# Reading a nanobody interface on a four-helix bundle protein

The starting design is a nanobody with no reliably predicted position on its target, a four-helix bundle protein from an Omnitrophica bacterium. Every structure and binding outcome here comes from computation, not experiment.

Target: MKVKDYKDLKIWQKGIEIADKIYTITDDFPKSELYGLTSQMRRAAVSVPSNIAEGFVRHYTKEYTQFLRLSLGSCAELETQLIISDKRKYVKNKKIEELIEDLNHEMRMLMSLVNSLSRDTSPESRGTNK

Starting nanobody: EVQLQASGGGLVQAGGSLRLSCAASGSDFTFEFAAWYRQSPGKERELVAKSFVIGNEEADSVKGRFTISNDAAKNTVDLQMNSLKPEDTAVYYCNALFNSTDPSDDDHGDVWGQGTQVTVSS

This is the structural model for those sequences.
């Protein structure tokens, strides 16, 4: 059965879960980070499911794939920020390891979908340099 | 372990029609992406049609003649092939990317079915 609603996509559901966990973890960050790492991480986390949803409602493979790649970029940004948070000792070890694994799982799912959507795509009929 | 089964091939006269079906065995068949491919002797496997998100796409070589669709009642992904030509002769394969990526489940990549032969005579 084909997925008909982006809310039924596992990649979207996982992205929502990750974003919720990021809000929880960053609640404990120093106040000095409110407009720094806290704000940046929350923005990156929200972007993951948001780009999946925006891409999903597009009717063309190229556009959907582009938005999924934006979600991948946000995942990589967020992973970097989680690693920085760990080095600053803002987060307990077990929580950070679990969240990084959640994020790596999300990235693997996104890459799998992007690879499948990109299979056998030919640029020859486009007449553009992309 | 999920396996895909492609069926509905056979011998047909040029101008005729066939309907291929792709079904999953033994589990919920919920997918983010499904596709039909074909391979003729001596040629690379090529994409024929794909069904994803809220859209479908058919390859330019079959557009207007082939249609991919989902049959919710049978839980299949079908390929309706009309106005068949001898050059459509090939083994047809189905492929799907499942919407289940539970870390305890090793089914993260593409799943392929065995092919079904389509032969179009002139």
């Amino acid at each position: 059965m084909k997925v008909k609603d982006y809310k039924d996509l596992k990649i979207w559901q996982k992205g929502i879960e990750i974003a919720d966990k990021i809000y929880t973890i960053t609640d404990d960050f120093p106040k000095s980070e409110l407009y720094g790492l806290t704000s940046q991480m929350r923005r990156a986390a929200v972007s993951v499911p948001s780009n999946i949803a925006e891409g999903f409602v597009r009717h063309y493979t190229k556009e959907y794939t582009q938005f999924l790649r934006l979600s991948l970029g946000s995942c990589a940004e967020l992973e970097t920020q989680l690693i920085i948070s760990d080095k600053r000792k803002y987060v307990k070890n077990k929580k950070i390891e679990e969240l990084i694994e959640d994020l790596n799982h999300e990235m693997r799912m996104l890459m799998s979908l992007v690879n499948s959507l990109s299979r056998d795509t030919s640029p020859e009929s486009r007449g553009t340099n992309k | 372990e999920v396996q895909l089964q492609a069926s509905g091939g056979g011998l047909v006269q040029a101008g005729g029609s066939l309907r291929l079906s792709c079904a999953a065995s033994g589990s919920d068949f919920t997918f983010e992406f499904a596709a039909w491919y074909r391979q003729s002797p001596g040629k690379e496997r090529e994409l024929v049609a794909k069904s994803f998100v809220i859209g479908n796409e058919e390859a330019d070589s079959v557009k207007g003649r082939f249609t991919i669709s989902n049959d919710a009642a049978k839980n299949t992904v079908d390929l309706q092939m009309n106005s068949l030509k001898p050059e459509d002769t090939a083994v047809y394969y189905c492929n799907a990317l499942f919407n289940s990526t539970d870390p305890s489940d090793d089914d993260h990549g593409d799943v392929w079915g065995q092919g079904t032969q389509v032969t179009v005579s002139s």

Residues are numbered sequentially along each chain, not by an antibody scheme. All mutations are in the nanobody, and each variant is built on and compared with the incumbent, the best design so far.

## F31Y and D110E

How should F31Y in CDR1 and D110E in CDR3 affect binding? It is likely comparable. Adding a ring hydroxyl and lengthening an acidic side chain leave the pose unresolved, and the starting design stays.

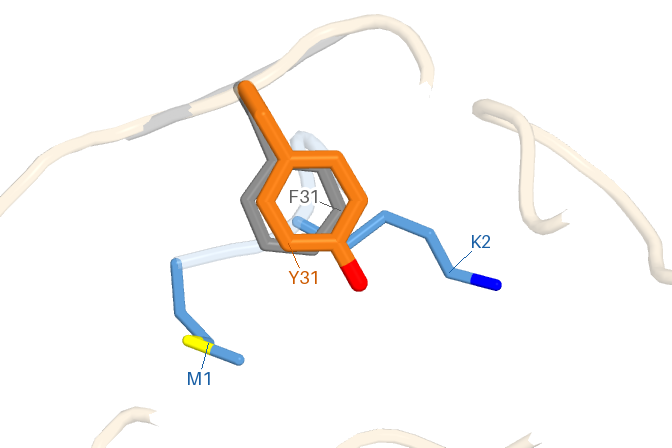
F31Y near target M1 and K2, with the old side chain gray, the new one orange and target residues blue. Throughout, dashed lines are the polar contacts of just the one model drawn; the text follows the consensus of the predictions, so the two can differ.

## F52G, P103Y and G109H

Are F52G in CDR2 and P103Y and G109H in CDR3 a gain, a loss or neutral? A predicted loss, so they are dropped. Neither design docks convincingly, leaving no contacts to explain why.

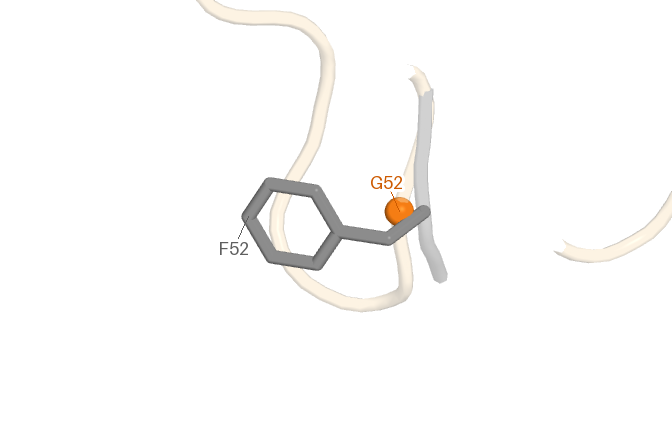
F52G, with the old binder laid onto the new pose and no target residue close enough to draw.

## V53P

What does V53P in CDR2 do to binding? It improves it, by prediction, and becomes the incumbent. A defined pose appears, with the proline against target V3 and F56. Its ring suits these nonpolar neighbors and may also steady the loop.

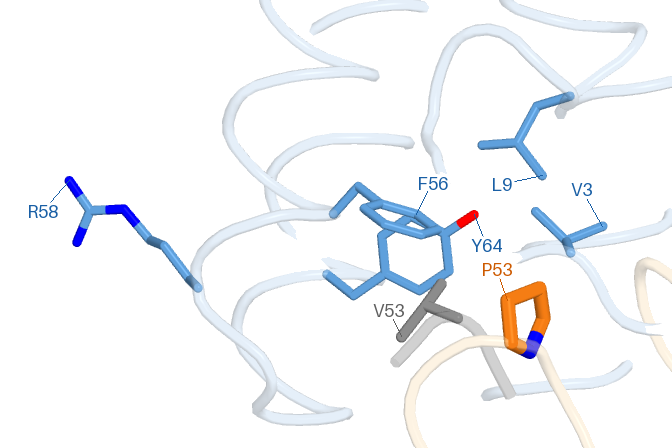
V53P among target V3, L9, F56, R58 and Y64.

## I54V, N95R and D110L

Is binding enhanced by I54V in CDR2 with N95R and D110L in CDR3? No, it is predicted to fall sharply, and the pose dissolves. In the incumbent, which stays, I54 rests on target F56, H59, Y60 and Y64, while N95 grazes target R119 and D110 forms a salt bridge with it. Adding positive charge and removing negative charge near that arginine could hurt, as could shortening I54.

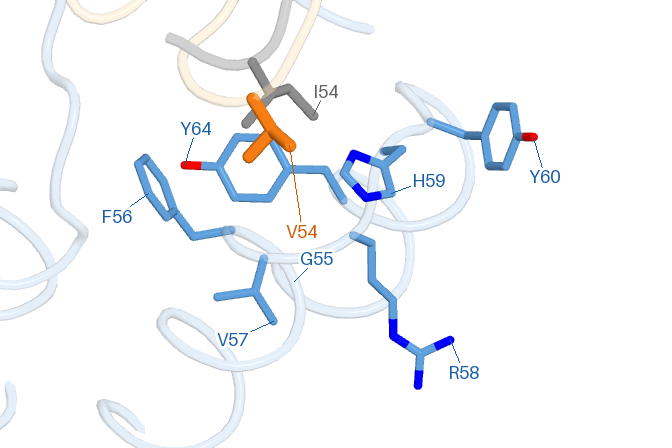
I54V beside the target's G55 to Y60 stretch and Y64.

## F31W

Does F31W in CDR1 strengthen or weaken the complex? It weakens it in the model and is discarded. The phenylalanine only brushes target M1 and V3, whereas tryptophan packs against M1 and K2. But the pose shifts, costing the hydrogen bonds from binder E32 to the target K10 backbone and from binder Y37 to target R119. Better local packing may not repay that disruption.

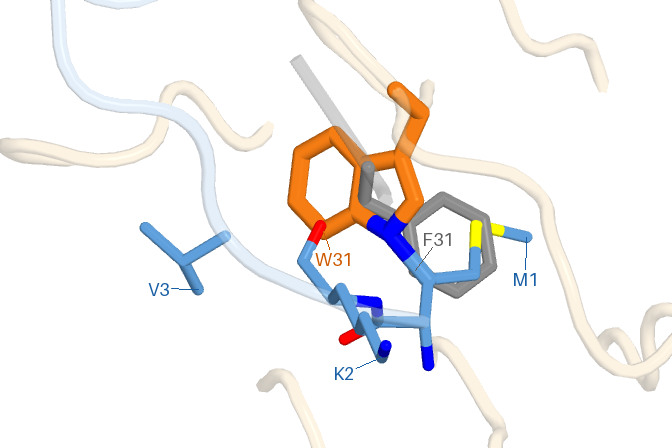
F31W near target M1, K2 and V3, with the old binder laid onto the new pose.

## N99F and G109F

What should we expect from N99F and G109F in CDR3? Likely improved binding, and both are carried forward. N99 touches target K10 and M109, and phenylalanine extends that reach to I11, S112 and L113. G109 has no steady contact, but F109 lies on target H105, R108 and M109.

The rings plausibly help by covering nonpolar helix surface, though their shares cannot be separated. The gain comes even as binder D110 loses its salt bridge to target R119.

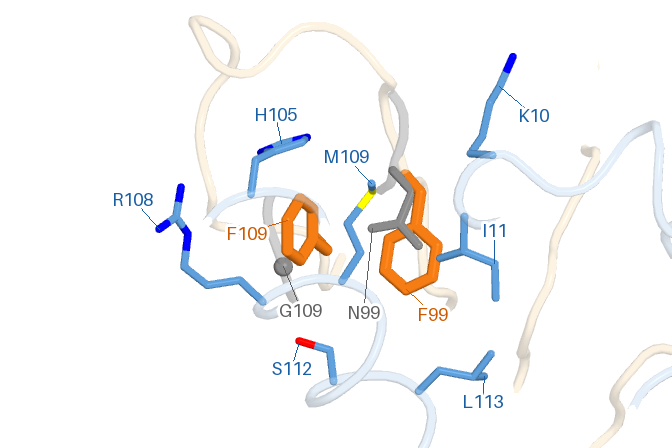
N99F and G109F against target K10, I11, H105, R108, M109, S112 and L113.

## G55R and D105P

Do G55R in CDR2 and D105P in CDR3 count as gain, loss or neutral? A computed gain, giving a new incumbent. Glycine barely reaches target K2, while the long arginine hydrogen-bonds to the backbone of target H59. Binder F52 also gains contact with target Y64. Position 105 makes no steady contact either way, so arginine is the more visible explanation, although proline may help shape CDR3.

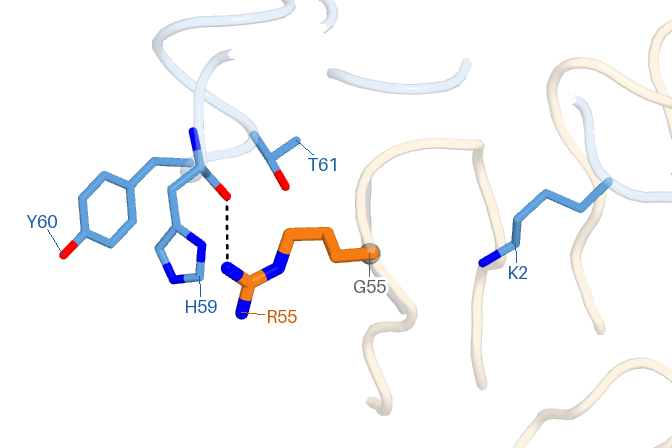
G55R near target K2, H59, Y60 and T61.

## F31S and F33Y

What happens to binding with F31S and F33Y in CDR1? Little is predicted to change, and the incumbent holds. F31 packs on target M1 and K2 and makes backbone hydrogen bonds with M1 and V3, whereas serine only skims V3. Tyrosine at 33 keeps the phenylalanine's contacts with target S116 and L117 but loses L113. Either these losses matter little or something offsets them.

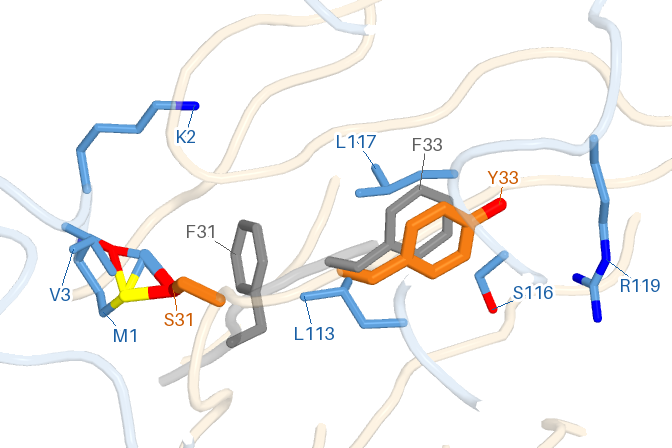
F31S and F33Y with target M1 to V3, L113, S116, L117 and R119.

## E32V and P103N

Do E32V in CDR1 and P103N in CDR3 enhance binding? No, the model has it greatly diminished, and neither is kept. E32 lies on target L9 and hydrogen-bonds to the K10 backbone, a bond valine's side chain cannot make. V32 just grazes target L113, and position 103 trades packing on target E101 for a faint touch on K10. The pose shifts, and binder Y37 and K50 lose their bonds to target R119.

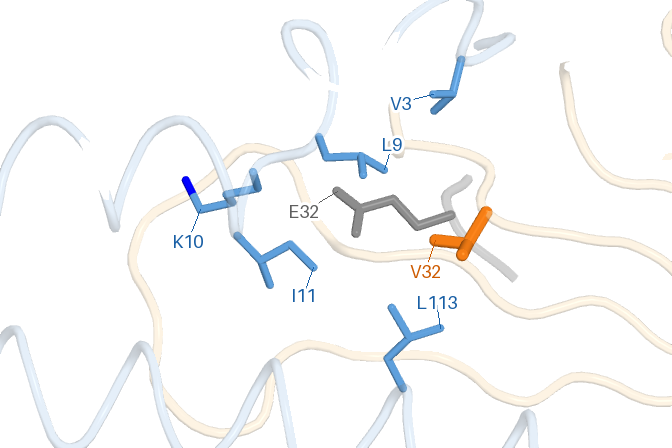
E32V near target V3, L9, K10, I11 and L113.

## F33Y, F52T and P53A

Does F33Y in CDR1, with F52T and P53A in CDR2, strengthen or weaken the complex? It is predicted to strengthen it, and all three join the incumbent. This time Y33 keeps target L113, S116 and L117 and adds a hydrogen bond to the S116 backbone. T52 retains target Y64 and L117 but gives up T61 and a backbone bond to K2. A53 keeps target V3 and releases F56.

Binder R55 now bonds to the backbone of target F56 and R58, so the smaller residues may let CDR2 settle differently. F33Y brought no gain alongside F31S, and the credit here belongs to the set.

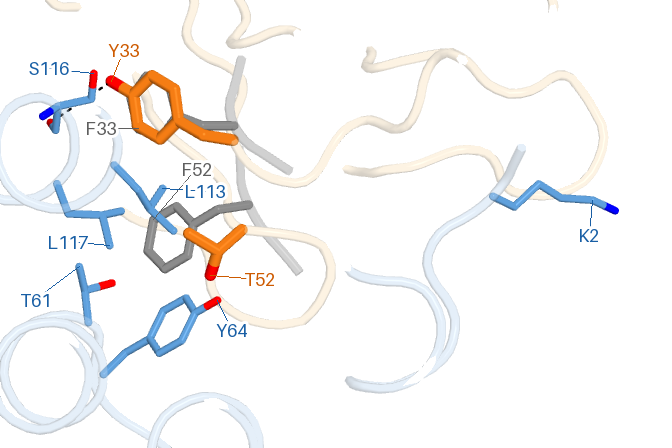
F33Y and F52T with target K2, T61, Y64, L113, S116 and L117.

## E32Y and T101W

How should E32Y in CDR1 and T101W in CDR3 compare with the incumbent? Binding is likely much impaired, so they are set aside. E32 holds target L9 and K10, and T101 fits against target K10, Q13 and K14, bonding to K14 through its own backbone. With the mutations no dependable pose remains, perhaps because large rings crowd this patch.

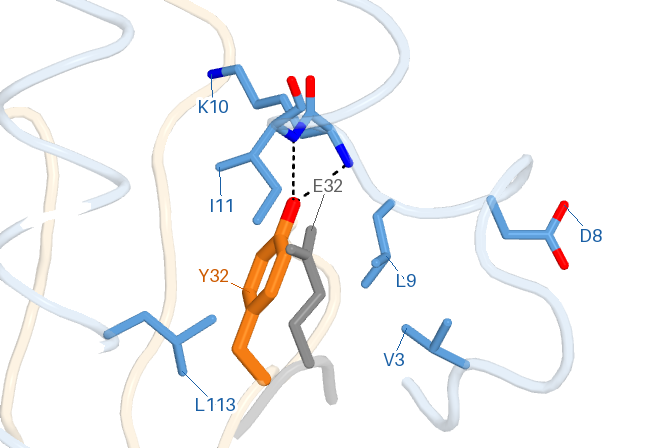
E32Y near target V3, D8 to I11 and L113.

## E32Q and R55M

Gain, loss or neutral for E32Q in CDR1 and R55M in CDR2? A large predicted loss, and the incumbent stands. Glutamine keeps target L9 but loses K10 and its backbone bond. Methionine cannot reproduce arginine's bonds to the target F56 and R58 backbone, and only brushes H59, Y60 and T61. Both replacements are similar in length to the originals, suggesting that charge or hydrogen bonding matters at one or both sites.

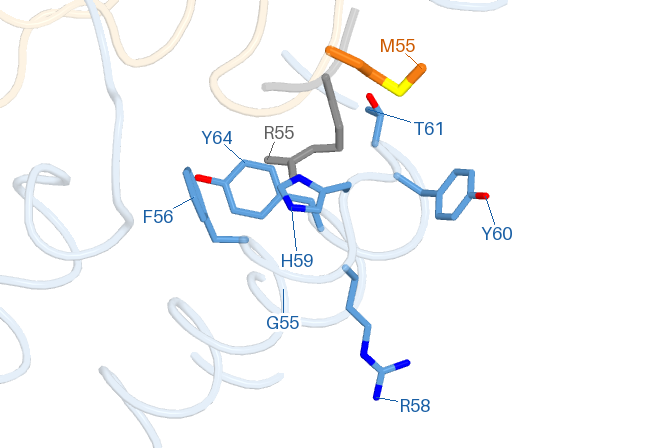
R55M beside target G55, F56, R58 to T61 and Y64.

## L97V and F99Q

And what do L97V and F99Q in CDR3 do to binding? They impair it severely in the prediction and are rejected. L97 and F99 both cover target L113, with F99 also spanning K10, I11, M109 and S112. The variant has no settled pose, consistent with a shorter branch and a polar amide covering this nonpolar patch poorly.

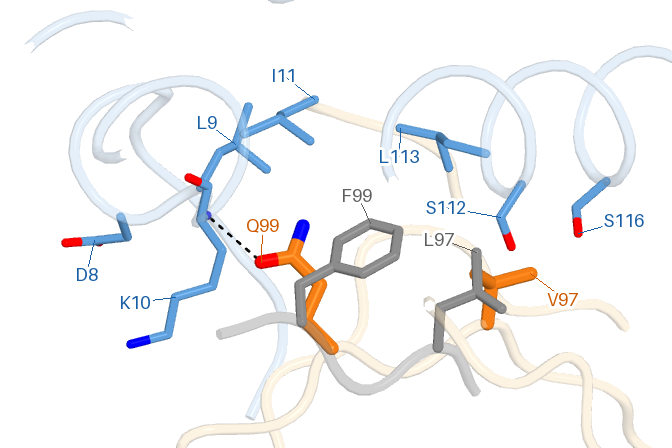
L97V and F99Q near target D8 to I11, S112, L113 and S116.

## E32D and L97I

Is binding enhanced by E32D in CDR1 and L97I in CDR3? No, it is expected to drop steeply, so the incumbent remains. Aspartate keeps the charge but is one carbon shorter, and it meets target L113 instead of L9 and K10. Isoleucine branches closer to the backbone than leucine and moves from target L113 to S116. Even conservative mutations can apparently upset the fit.

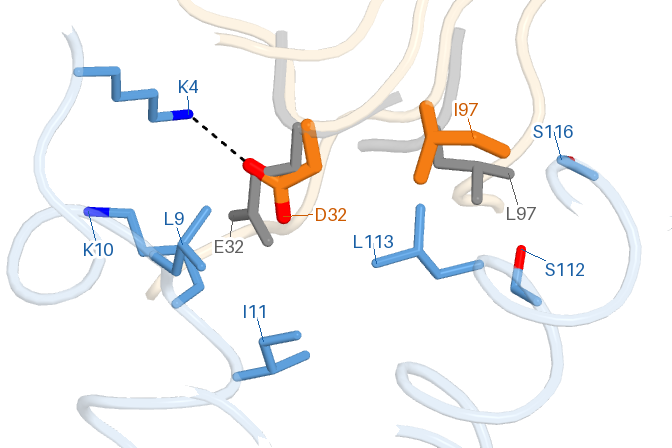
E32D and L97I near target K4, L9 to I11, S112, L113 and S116.

## Y33D and R55F

Do Y33D in CDR1 and R55F in CDR2 strengthen or weaken the complex? They weaken it greatly in the model, with no credible pose, and are not adopted. Aspartate puts a charge where tyrosine covers target L113 and L117. Phenylalanine might pack on target H59, Y60 and Y64 as arginine does, but cannot donate its hydrogen bonds. Either change could be responsible.

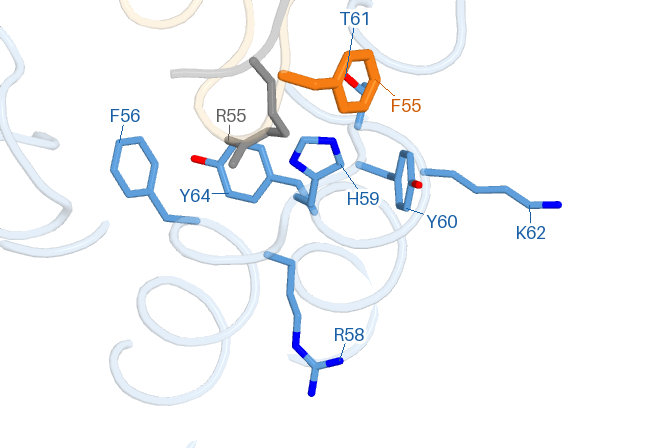
R55F near target F56, R58 to K62 and Y64, with the variant laid onto the earlier design's pose.

## S27I, T30V and E32W

What is the outlook for S27I, T30V and E32W in CDR1? Binding is likely far poorer, and the incumbent is retained. S27 grazes target M1, T30 packs on M1 and V3, and E32 bonds to the target K10 backbone. Making all three hydrophobic leaves the pose undefined. Losing E32 is a plausible cause, though it never changes alone.

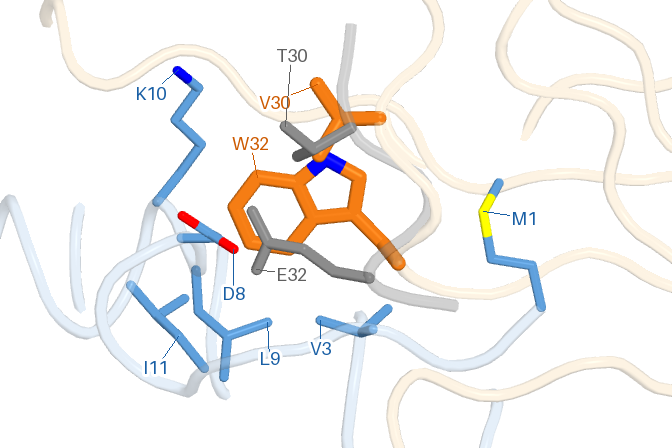
T30V and E32W near target M1, V3 and D8 to I11.

## What this target wants

The best design carries F33Y, F52T, V53A, G55R, N99F, D105P and G109F. It has a confidently modelled interface and far better predicted binding than the start.

Final nanobody: EVQLQASGGGLVQAGGSLRLSCAASGSDFTFEYAAWYRQSPGKERELVAKSTAIRNEEADSVKGRFTISNDAAKNTVDLQMNSLKPEDTAVYYCNALFFSTDPSPDDHFDVWGQGTQVTVSS

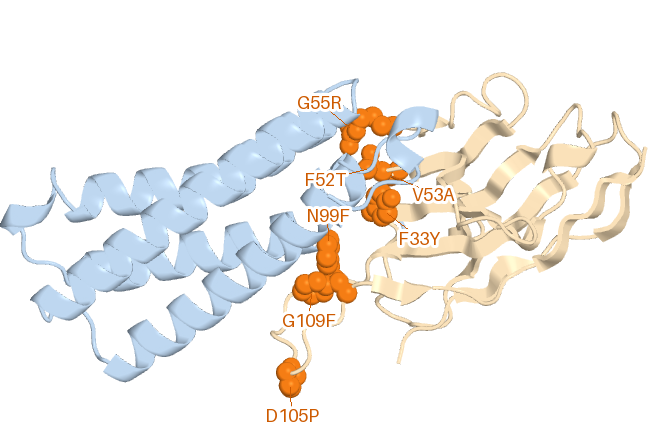
The final complex, with the target pale blue, the binder pale orange and side chains that differ from the start as orange spheres.

The predictions favor nonpolar cover on the target's helices: phenylalanines at binder 99 and 109 around target M109, and leucine at 97 and tyrosine at 33 over target L113. They also favor side chains that hydrogen-bond to the target's backbone, with binder E32 reaching K10, Y33 reaching S116, and R55 reaching F56 and R58.

In CDR2, the favored combination has compact residues at 52 and 53, with I54 on target F56. Binder Y37 and K50 hold the target's loop at R119, and T101 fits beside target K10, Q13 and K14.

The predictions argue against bulky tryptophan at 31, polar replacements for F99, a charge at 33, and nonpolar replacements for R55. Every variant that alters E32 or L97 fares far worse, even with close chemical relatives. Most of these warnings rest on combined mutations, so they flag positions to preserve without fixing the cost of each change.